The target is a glycoside hydrolase from Mycobacteriaceae.

Target sequence: MQVKTILTARAVSARFPEILDIGGVRSDPLKWHPHGMAIDVMIPNARSAAGKALGDSVLAYVLQNAERFDLNHVIWRQTIYKPNGSKRMMADRGGDTANHYDHVHIATDGGGYPREGQTYLR

Starting nanobody (VHH), numbered sequentially along the chain: QVQLVEYGGGSVQAGGYLRLSCVASGSVSRIDDMGWYRQAPGKERELVASILKSGSIYYADSVKGRFTISRDNAKNTVYLQMNSLKPEDTAVYYCAADLSDDPITLYWGQGTQVTVSS

Predicted complex (target, then binder):
């Protein structure tokens, strides 16, 4: 994963101990997951009231920290959110996973890949 | 918006090679992702390889080590060198691109047929 995506995954995992599974690089028609610019934050019992509240809290947290994470967009419950506060409902893609009802999709502008075992600051 | 035209498809024997190219026109300064997809008869279209303006590259596991994607940003052209071709690589190959300010939309070329005979 790229550096800003790693930062985001670690921050979400630390902030929300209820989160047990964060997906990263995978095949997808769009660039975000294949190029390590997105994570899928899996929400336990996502259709329950507690699951919805947890997903809403993850969304709010990453939007509040958008500059730190170099956030591009978030998708949660069939809605795409931009760092500027705008949002829109997306077309129905058939089912909870495709419509993002079981996870929060968080995409960053990436920031490049980390060097193997070295810091860039040297 | 963006227009994409593929070149270089054709028929080859197994073990052969082909080189595809795709030229973009229109709003080319906004393109970030350029990639190659393929669709075999009766199958869903799948990502084969893509390359971002930054030079970041992705390959599907099925083509790693055999296919090489490259890009000439000055010519707004993406290339796919396909080596060690197999009958399973037979498909229509599509070029696609996104725009950097549109996170969920791809623009598609018309496709070019690649046929690999055993």
């Amino acid at each position: 994963m790229q550096v800003k995506t790693i930062l985001t995954a670690r921050a979400v995992s630390a902030r929300f101990p209820e989160i047990l599974d964060i997906g990263g690089v995978r095949s997808d028609p769009l660039k975000w997951h294949p190029h390590g610019m997105a994570i899928d934050v899996m929400i336990p019992n996502a259709r329950s009231a507690a699951g919805k509240a947890l997903g809403d809290s993850v969304l709010a947290y990453v939007l509040q920290n958008a500059e730190r994470f170099d956030l591009n967009h978030v998708i949660w419950r069939q809605t795409i959110y931009k760092p500027n506060g705008s949002k829109r409902m997306m077309a129905d893609r058939g089912g909870d996973t495709a419509n993002h009802y079981d996870h929060v999709h968080i995409a960053t502008d990436g920031g490049g890949y980390p060097r193997e075992g070295q810091t860039y600051l040297r | 918006q963006v227009q994409l035209v593929e070149y270089g498809g054709g028929s080859v024997q197994a073990g052969g090679y082909l080189r595809l190219s795709c030229v973009a026109s229109g709003s080319v300064s906004r393109i970030d992702d350029m990639g190659w997809y393929r669709q075999a008869p009766g199958k869903e279209r799948e990502l084969v390889a893509s390359i971002l303006k930054s030079g970041s590259i992705y390959y599907a596991d099925s083509v790693k080590g055999r296919f090489t994607i490259s890009r000439d940003n000055a010519k707004n052209t993406v290339y796919l060198q396909m080596n060690s071709l197999k009958p399973e690589d037979t498909a229509v190959y599509y070029c696609a691109a996104d725009l950097s300010d549109d996170p969920i939309t791809l623009y598609w070329g018309q496709g070019t047929q690649v046929t690999v005979s055993s």

All structures and effects on binding described here are computed estimates, and none has been tested by experiment.

Round 1 makes the replacement T105A in CDR3 of the nanobody, and predicted binding is weaker than for the starting design. Thr105 only grazes target Leu30, and alanine does the same, so the contacts do not explain the loss. The hydroxyl group or branched shape of threonine may help to set the conformation of CDR3. The starting design remains the template, the best design so far and the one on which the next replacement is made.

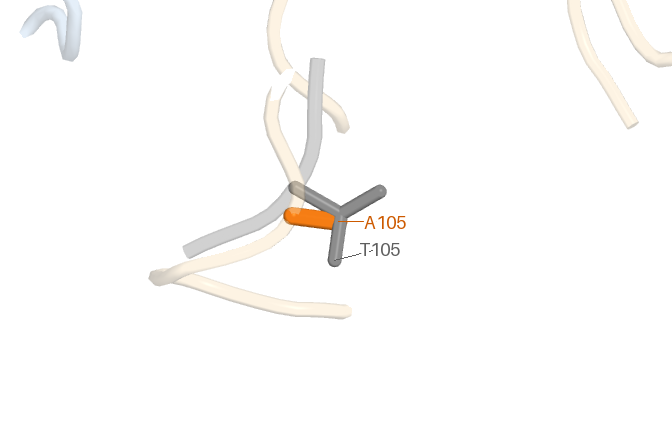
T105A is shown with the old side chain in gray and the new one in orange; target residues, blue in these close-ups, are too distant to be drawn here. Dashes in these pictures mark polar contacts in a single prediction; the discussion ignores those that don't recur across predictions.

In round 2, the CDR3 replacement D98E is expected to reduce affinity sharply. Asp98 rests against Lys31, in a helical segment of the target, and forms a salt bridge with it. With glutamate, the nanobody can no longer be placed reliably on the target. The negative charge is retained but extends one methylene group farther, which suggests that the pairing depends on the position of the carboxylate as well as its charge. Asp98 is kept.

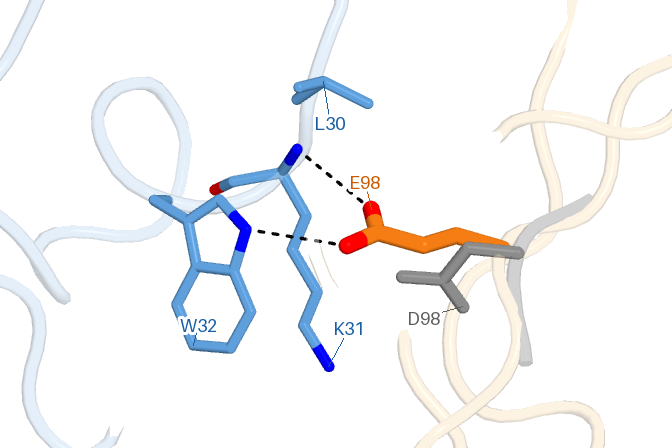
D98E is shown with target residues Leu30, Lys31 and Trp32.

Round 3 tests S56R in CDR2, and predicted affinity is much lower. Ser56 hydrogen bonds to His35 and Tyr113, both in loops of the target, whereas the arginine variant has no well-defined binding mode. A long, charged side chain probably cannot reproduce bonds that a serine hydroxyl makes close to the backbone. The template is unchanged.

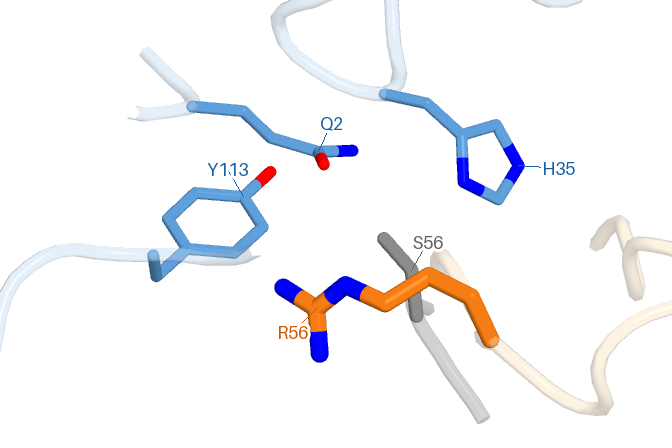
S56R is shown with target residues Gln2, His35 and Tyr113.

P103L, the CDR3 replacement in round 4, is predicted to be strongly deleterious. Pro103 lies against target Trp32, His73 and Lys82, and its backbone accepts a hydrogen bond from Trp32. No dependable complex is obtained with leucine. Although leucine is also nonpolar, it lacks the ring that restricts the proline backbone, and the loop may need that restraint to meet the tryptophan. The replacement is discarded.

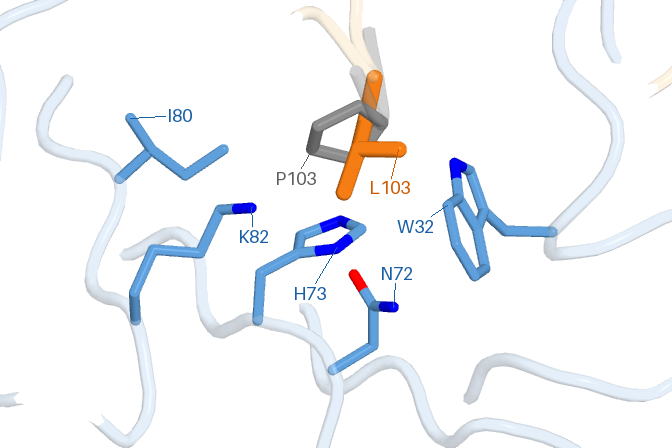
P103L is shown with target residues Trp32, Asn72, His73, Ile80 and Lys82.

Round 5 introduces I104F in CDR3, and predicted binding is stronger. Ile104 contacts Leu30 in a target loop, whereas Phe104 lies against His73 and Ile80 on the target's strands. The larger, flat ring appears to reach a surface that isoleucine does not, where a histidine ring and an aliphatic side chain are suitable partners for an aromatic group.

The rest of the interface adjusts as well. Nanobody Ser56 gains close contact with target His35, and nanobody Tyr58 exchanges its contact with His35 for one with target Arg26. On the nanobody, Tyr37 also loses its packing against target Pro29, and Asp98 loses its packing against target Lys31 while keeping the salt bridge. The benefit is the net result of these changes, and the I104F variant becomes the template.

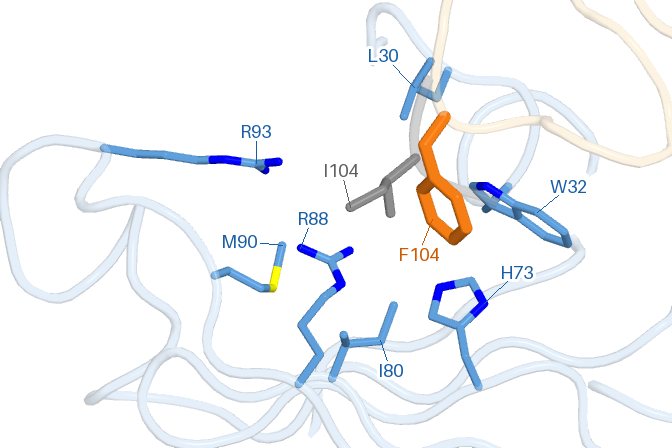
I104F is shown with target residues Leu30, Trp32, His73, Ile80, Arg88, Met90 and Arg93.

Round 6 repeats T105A, now beside Phe104, and the replacement is predicted to impair binding severely. Thr105 has no persistent contact with the target in this template, yet the alanine variant cannot be positioned with confidence. Direct contacts again offer no explanation. The losses in both backgrounds are consistent with an indirect role for threonine, perhaps in supporting the neighboring CDR3 residues that do touch the target. Thr105 stays.

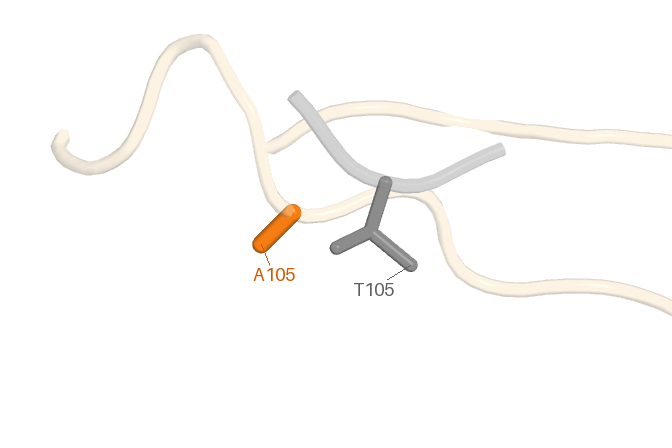
T105A is shown in close-up, with no target residue near enough to be drawn.

In round 7, the CDR2 replacement L52Y gives a much lower predicted affinity. Leu52 sits against target Lys31 and His35, where it can cover the hydrocarbon portion of the lysine and part of the histidine ring. The placement of the tyrosine variant is uncertain. A long, rigid aromatic side chain may be too large for a site that accommodates leucine, and it is not carried forward.

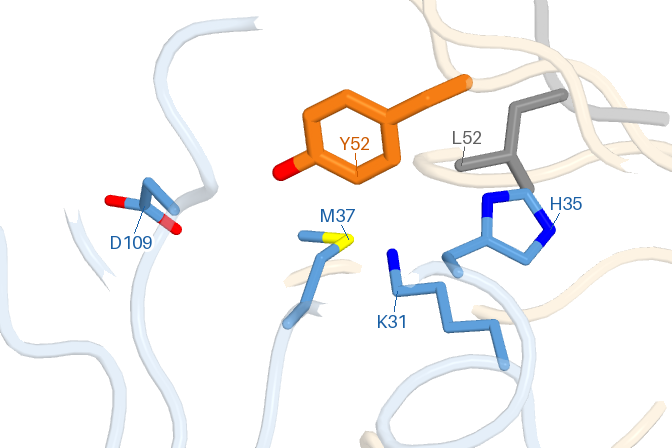
L52Y is shown with target residues Lys31, His35, Met37 and Asp109.

Round 8 places proline at the same position, and L52P is expected to reduce affinity greatly. The model yields no credible arrangement of the complex to compare with the leucine contacts at target Lys31 and His35. Proline has a shorter reach and removes a backbone NH group, so it could both withdraw nonpolar surface and distort CDR2. Leu52 is retained.

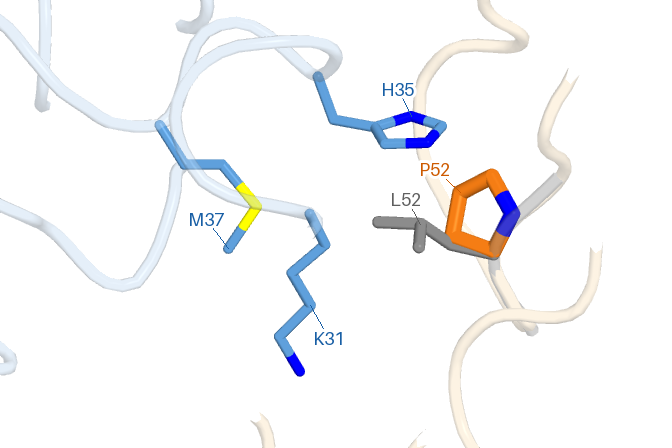
L52P is overlaid on the template's pose, with target residues Lys31, His35 and Met37.

With L52I in round 9, predicted binding is weaker, although the loss is smaller than with tyrosine or proline. Ile52 preserves the contacts with target Lys31 and His35, but nanobody Tyr58 no longer touches target Arg26. Isoleucine matches leucine in size and nonpolar character while branching closer to the backbone. This difference may shift CDR2 enough to loosen an adjacent part of the interface. The template keeps leucine.

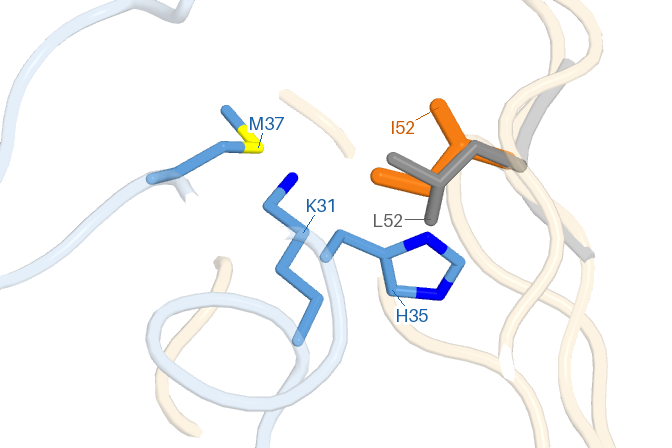
L52I is shown with target residues Lys31, His35 and Met37.

Round 10 examines S50Y in CDR2, which is predicted to be highly deleterious. Ser50 forms a hydrogen bond with target His35, and the tyrosine variant does not settle into a reliable complex. Tyrosine also carries a hydroxyl group, but at the far end of a bulky ring. It probably overshoots the position needed for this bond and crowds the histidine. The replacement is dropped.

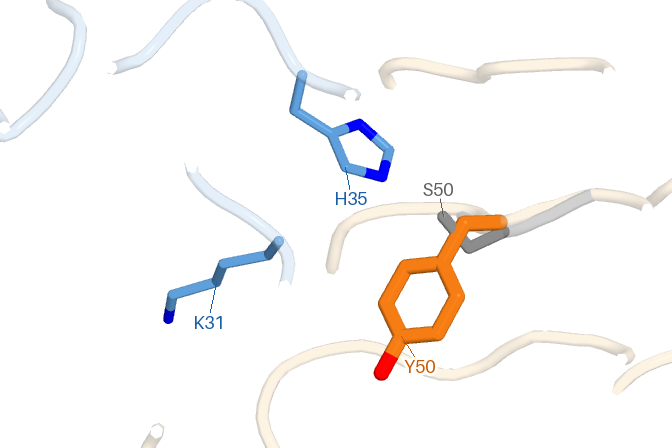
S50Y is overlaid on the template's pose, with target residues Pro29 and His35.

The CDR3 replacement L106I, made in round 11, is predicted to impair binding substantially. Leu106 rests on target Leu30, and Ile106 contacts both Leu30 and the adjacent Pro29. Nanobody Phe104 also gains contact with target Leu30, while nanobody Tyr58 loses target Arg26. These changes do not readily account for so large a loss, and they show that added contacts need not mean a better fit. The shape of leucine may simply suit this nonpolar patch better. Leu106 remains in the template.

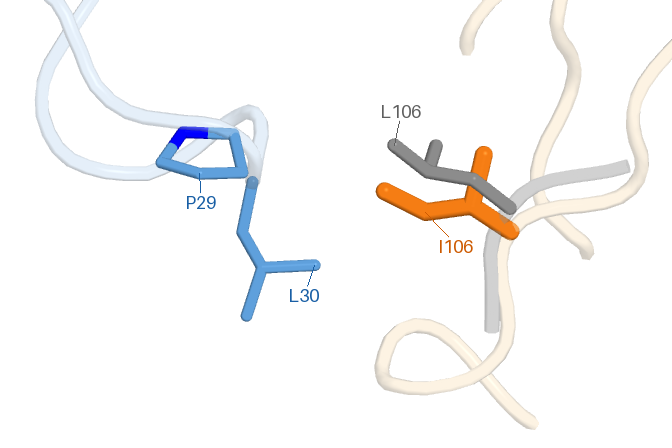
L106I is shown with target residues Pro29 and Leu30.

Round 12 returns to position 103 with P103R, and predicted binding is far weaker. In the current template, the steady partner of Pro103 is target Trp32. Arginine can stack against tryptophan in other settings, but here no trustworthy binding mode emerges. Since nonpolar leucine was also unfavorable in the starting design, charge alone is an unlikely explanation, and loss of the compact, rigid proline ring fits both results. Pro103 is kept.

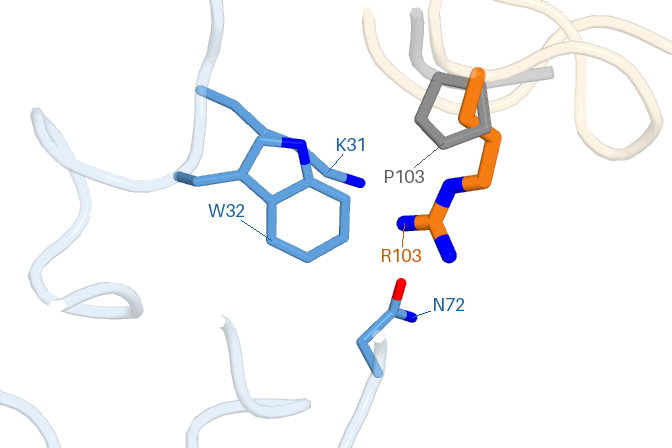
P103R is shown with target residues Lys31, Trp32 and Asn72.

In round 13, L106M is expected to reduce affinity, though less than isoleucine did. Met106 maintains the contact with target Leu30, and nanobody Phe104 additionally touches that residue. No contact is lost, so the contacts leave the decline unexplained. Both the flexible, unbranched methionine and the differently branched isoleucine fall short of leucine, which suggests that this site is sensitive to shape even among nonpolar residues of similar size. The template is not altered.

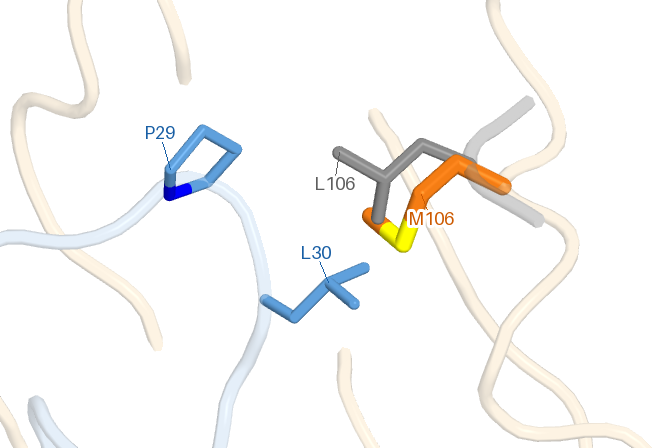
L106M is shown with target residues Pro29 and Leu30.

Round 14 tests S56Y in CDR2, and predicted affinity falls steeply. Ser56 in this template lies close against target His35 and hydrogen bonds to both His35 and Tyr113. With tyrosine, the position of the nanobody on the target is poorly defined. Arginine and tyrosine differ in chemistry but are both much larger than serine, so the likely requirement is a small side chain with a polar group near the backbone. Ser56 stays in place.

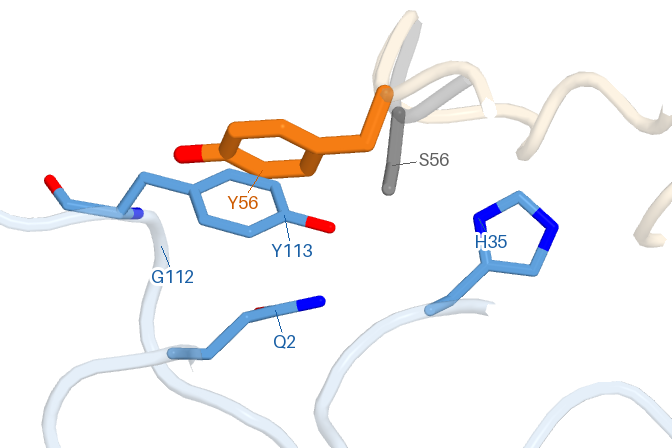
S56Y is overlaid on the template's pose, with target residues Gln2, His35, Gly112 and Tyr113.

For S50M in round 15, predicted binding is much weaker. Methionine removes the hydroxyl group through which Ser50 bonds to target His35, and the variant gives no convincing model of the complex. Neither a flexible nonpolar chain nor the aromatic ring tried earlier substitutes for serine. Space beside the histidine therefore seems limited, with a short hydrogen-bonding residue fitting best. The template retains Ser50.

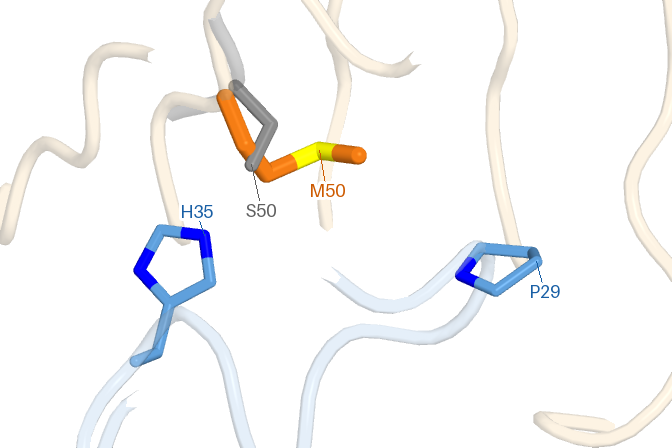
S50M is overlaid on the template's pose, with target residues Pro29 and His35.

Round 16 applies D98E to the Phe104 template, where it is predicted to be strongly deleterious. The contact of Asp98 is now confined to the salt bridge with target Lys31, and glutamate once more leaves the binding mode unresolved. The same outcome in both backgrounds supports the inference that the shorter acid places its charge where the lysine can use it. Aspartate is retained.

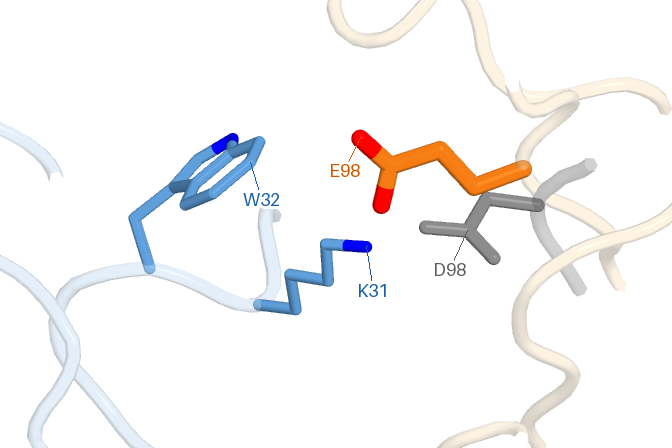
D98E is shown with target residues Lys31 and Trp32.

In round 17, the CDR1 replacement D33A is expected to enhance affinity. Asp33 lies against target Lys31 but, despite its charge, forms no salt bridge with it. Ala33 preserves this contact, and nanobody framework residue Tyr37 regains its packing against target Pro29. The lysine is already paired with nanobody Asp32 and Asp98, so a further carboxylate may incur the cost of shedding water without a compensating interaction. A methyl group would avoid that cost and may allow a closer approach. The variant carrying both I104F and D33A becomes the template.

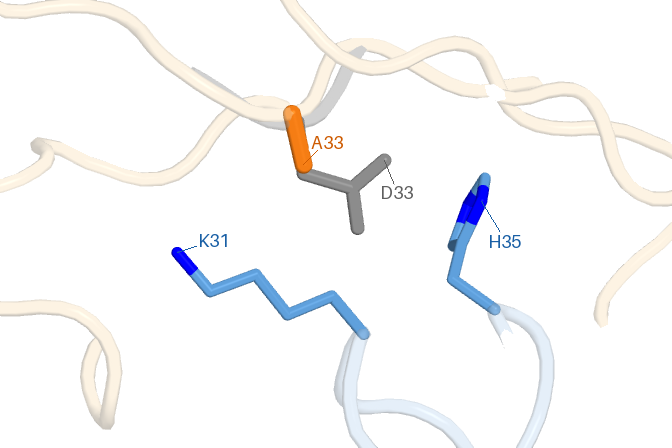
D33A is shown with target residues Lys31 and His35.

Round 18 makes the CDR2 replacement L52N, which is predicted to impair binding markedly. Leu52 still rests against target Lys31 and His35, whereas the asparagine variant cannot be located reliably on the target. Asparagine branches at the same point as leucine but ends in a polar amide. Taken with the tyrosine, proline and isoleucine results, this suggests that the site needs both nonpolar character and the size and shape of leucine. The replacement is not adopted.

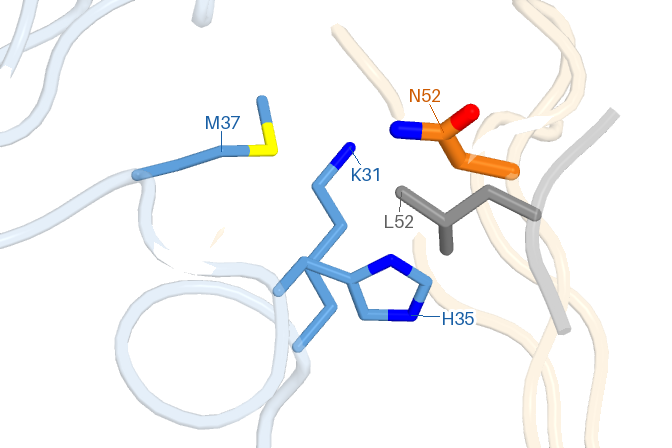
L52N is shown with target residues Lys31, His35 and Met37.

The best design overall is the template from round 17, which differs from the starting nanobody by D33A and I104F. Its predicted affinity is much higher than that of the starting design, and its interface is modeled with moderate confidence.

Final nanobody sequence: QVQLVEYGGGSVQAGGYLRLSCVASGSVSRIDAMGWYRQAPGKERELVASILKSGSIYYADSVKGRFTISRDNAKNTVYLQMNSLKPEDTAVYYCAADLSDDPFTLYWGQGTQVTVSS

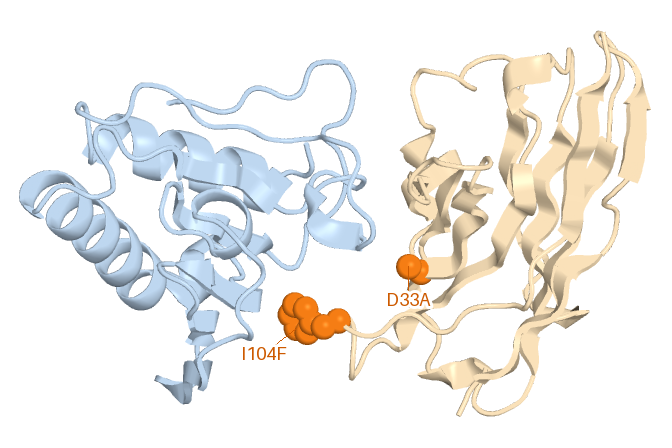
The whole final complex is shown with the target in pale blue, the nanobody in pale orange and the side chains that differ from the start as orange spheres.

The predictions favor a binder that closely fits the target segment from Pro29 to His35 and extends to the nearby strands. At target Lys31, they favor salt bridges from nanobody Asp32 and Asp98, with alanine at position 33 and leucine at position 52 providing nonpolar contact. At target His35, they favor the short hydroxyl side chains of Ser50 and Ser56, the latter also bonding to target Tyr113. In CDR3, the preferred residues are a rigid Pro103 against target Trp32, an aromatic Phe104 against target His73 and Ile80, and Leu106 against target Pro29 and Leu30. Nanobody Tyr37, Leu47 and Tyr58 complete the modeled interface at target Pro29, Pro34 and Ser27, although they, like Asp32, were never varied.

The predictions disfavor bulky residues at nanobody positions 50 and 56, a longer acid at 98, an unpaired acid at 33, and loss of the proline at 103. They also argue against exchanging Leu52 or Leu106, even for similar nonpolar residues, and against trimming Thr105 to alanine, although it makes no steady contact with the target.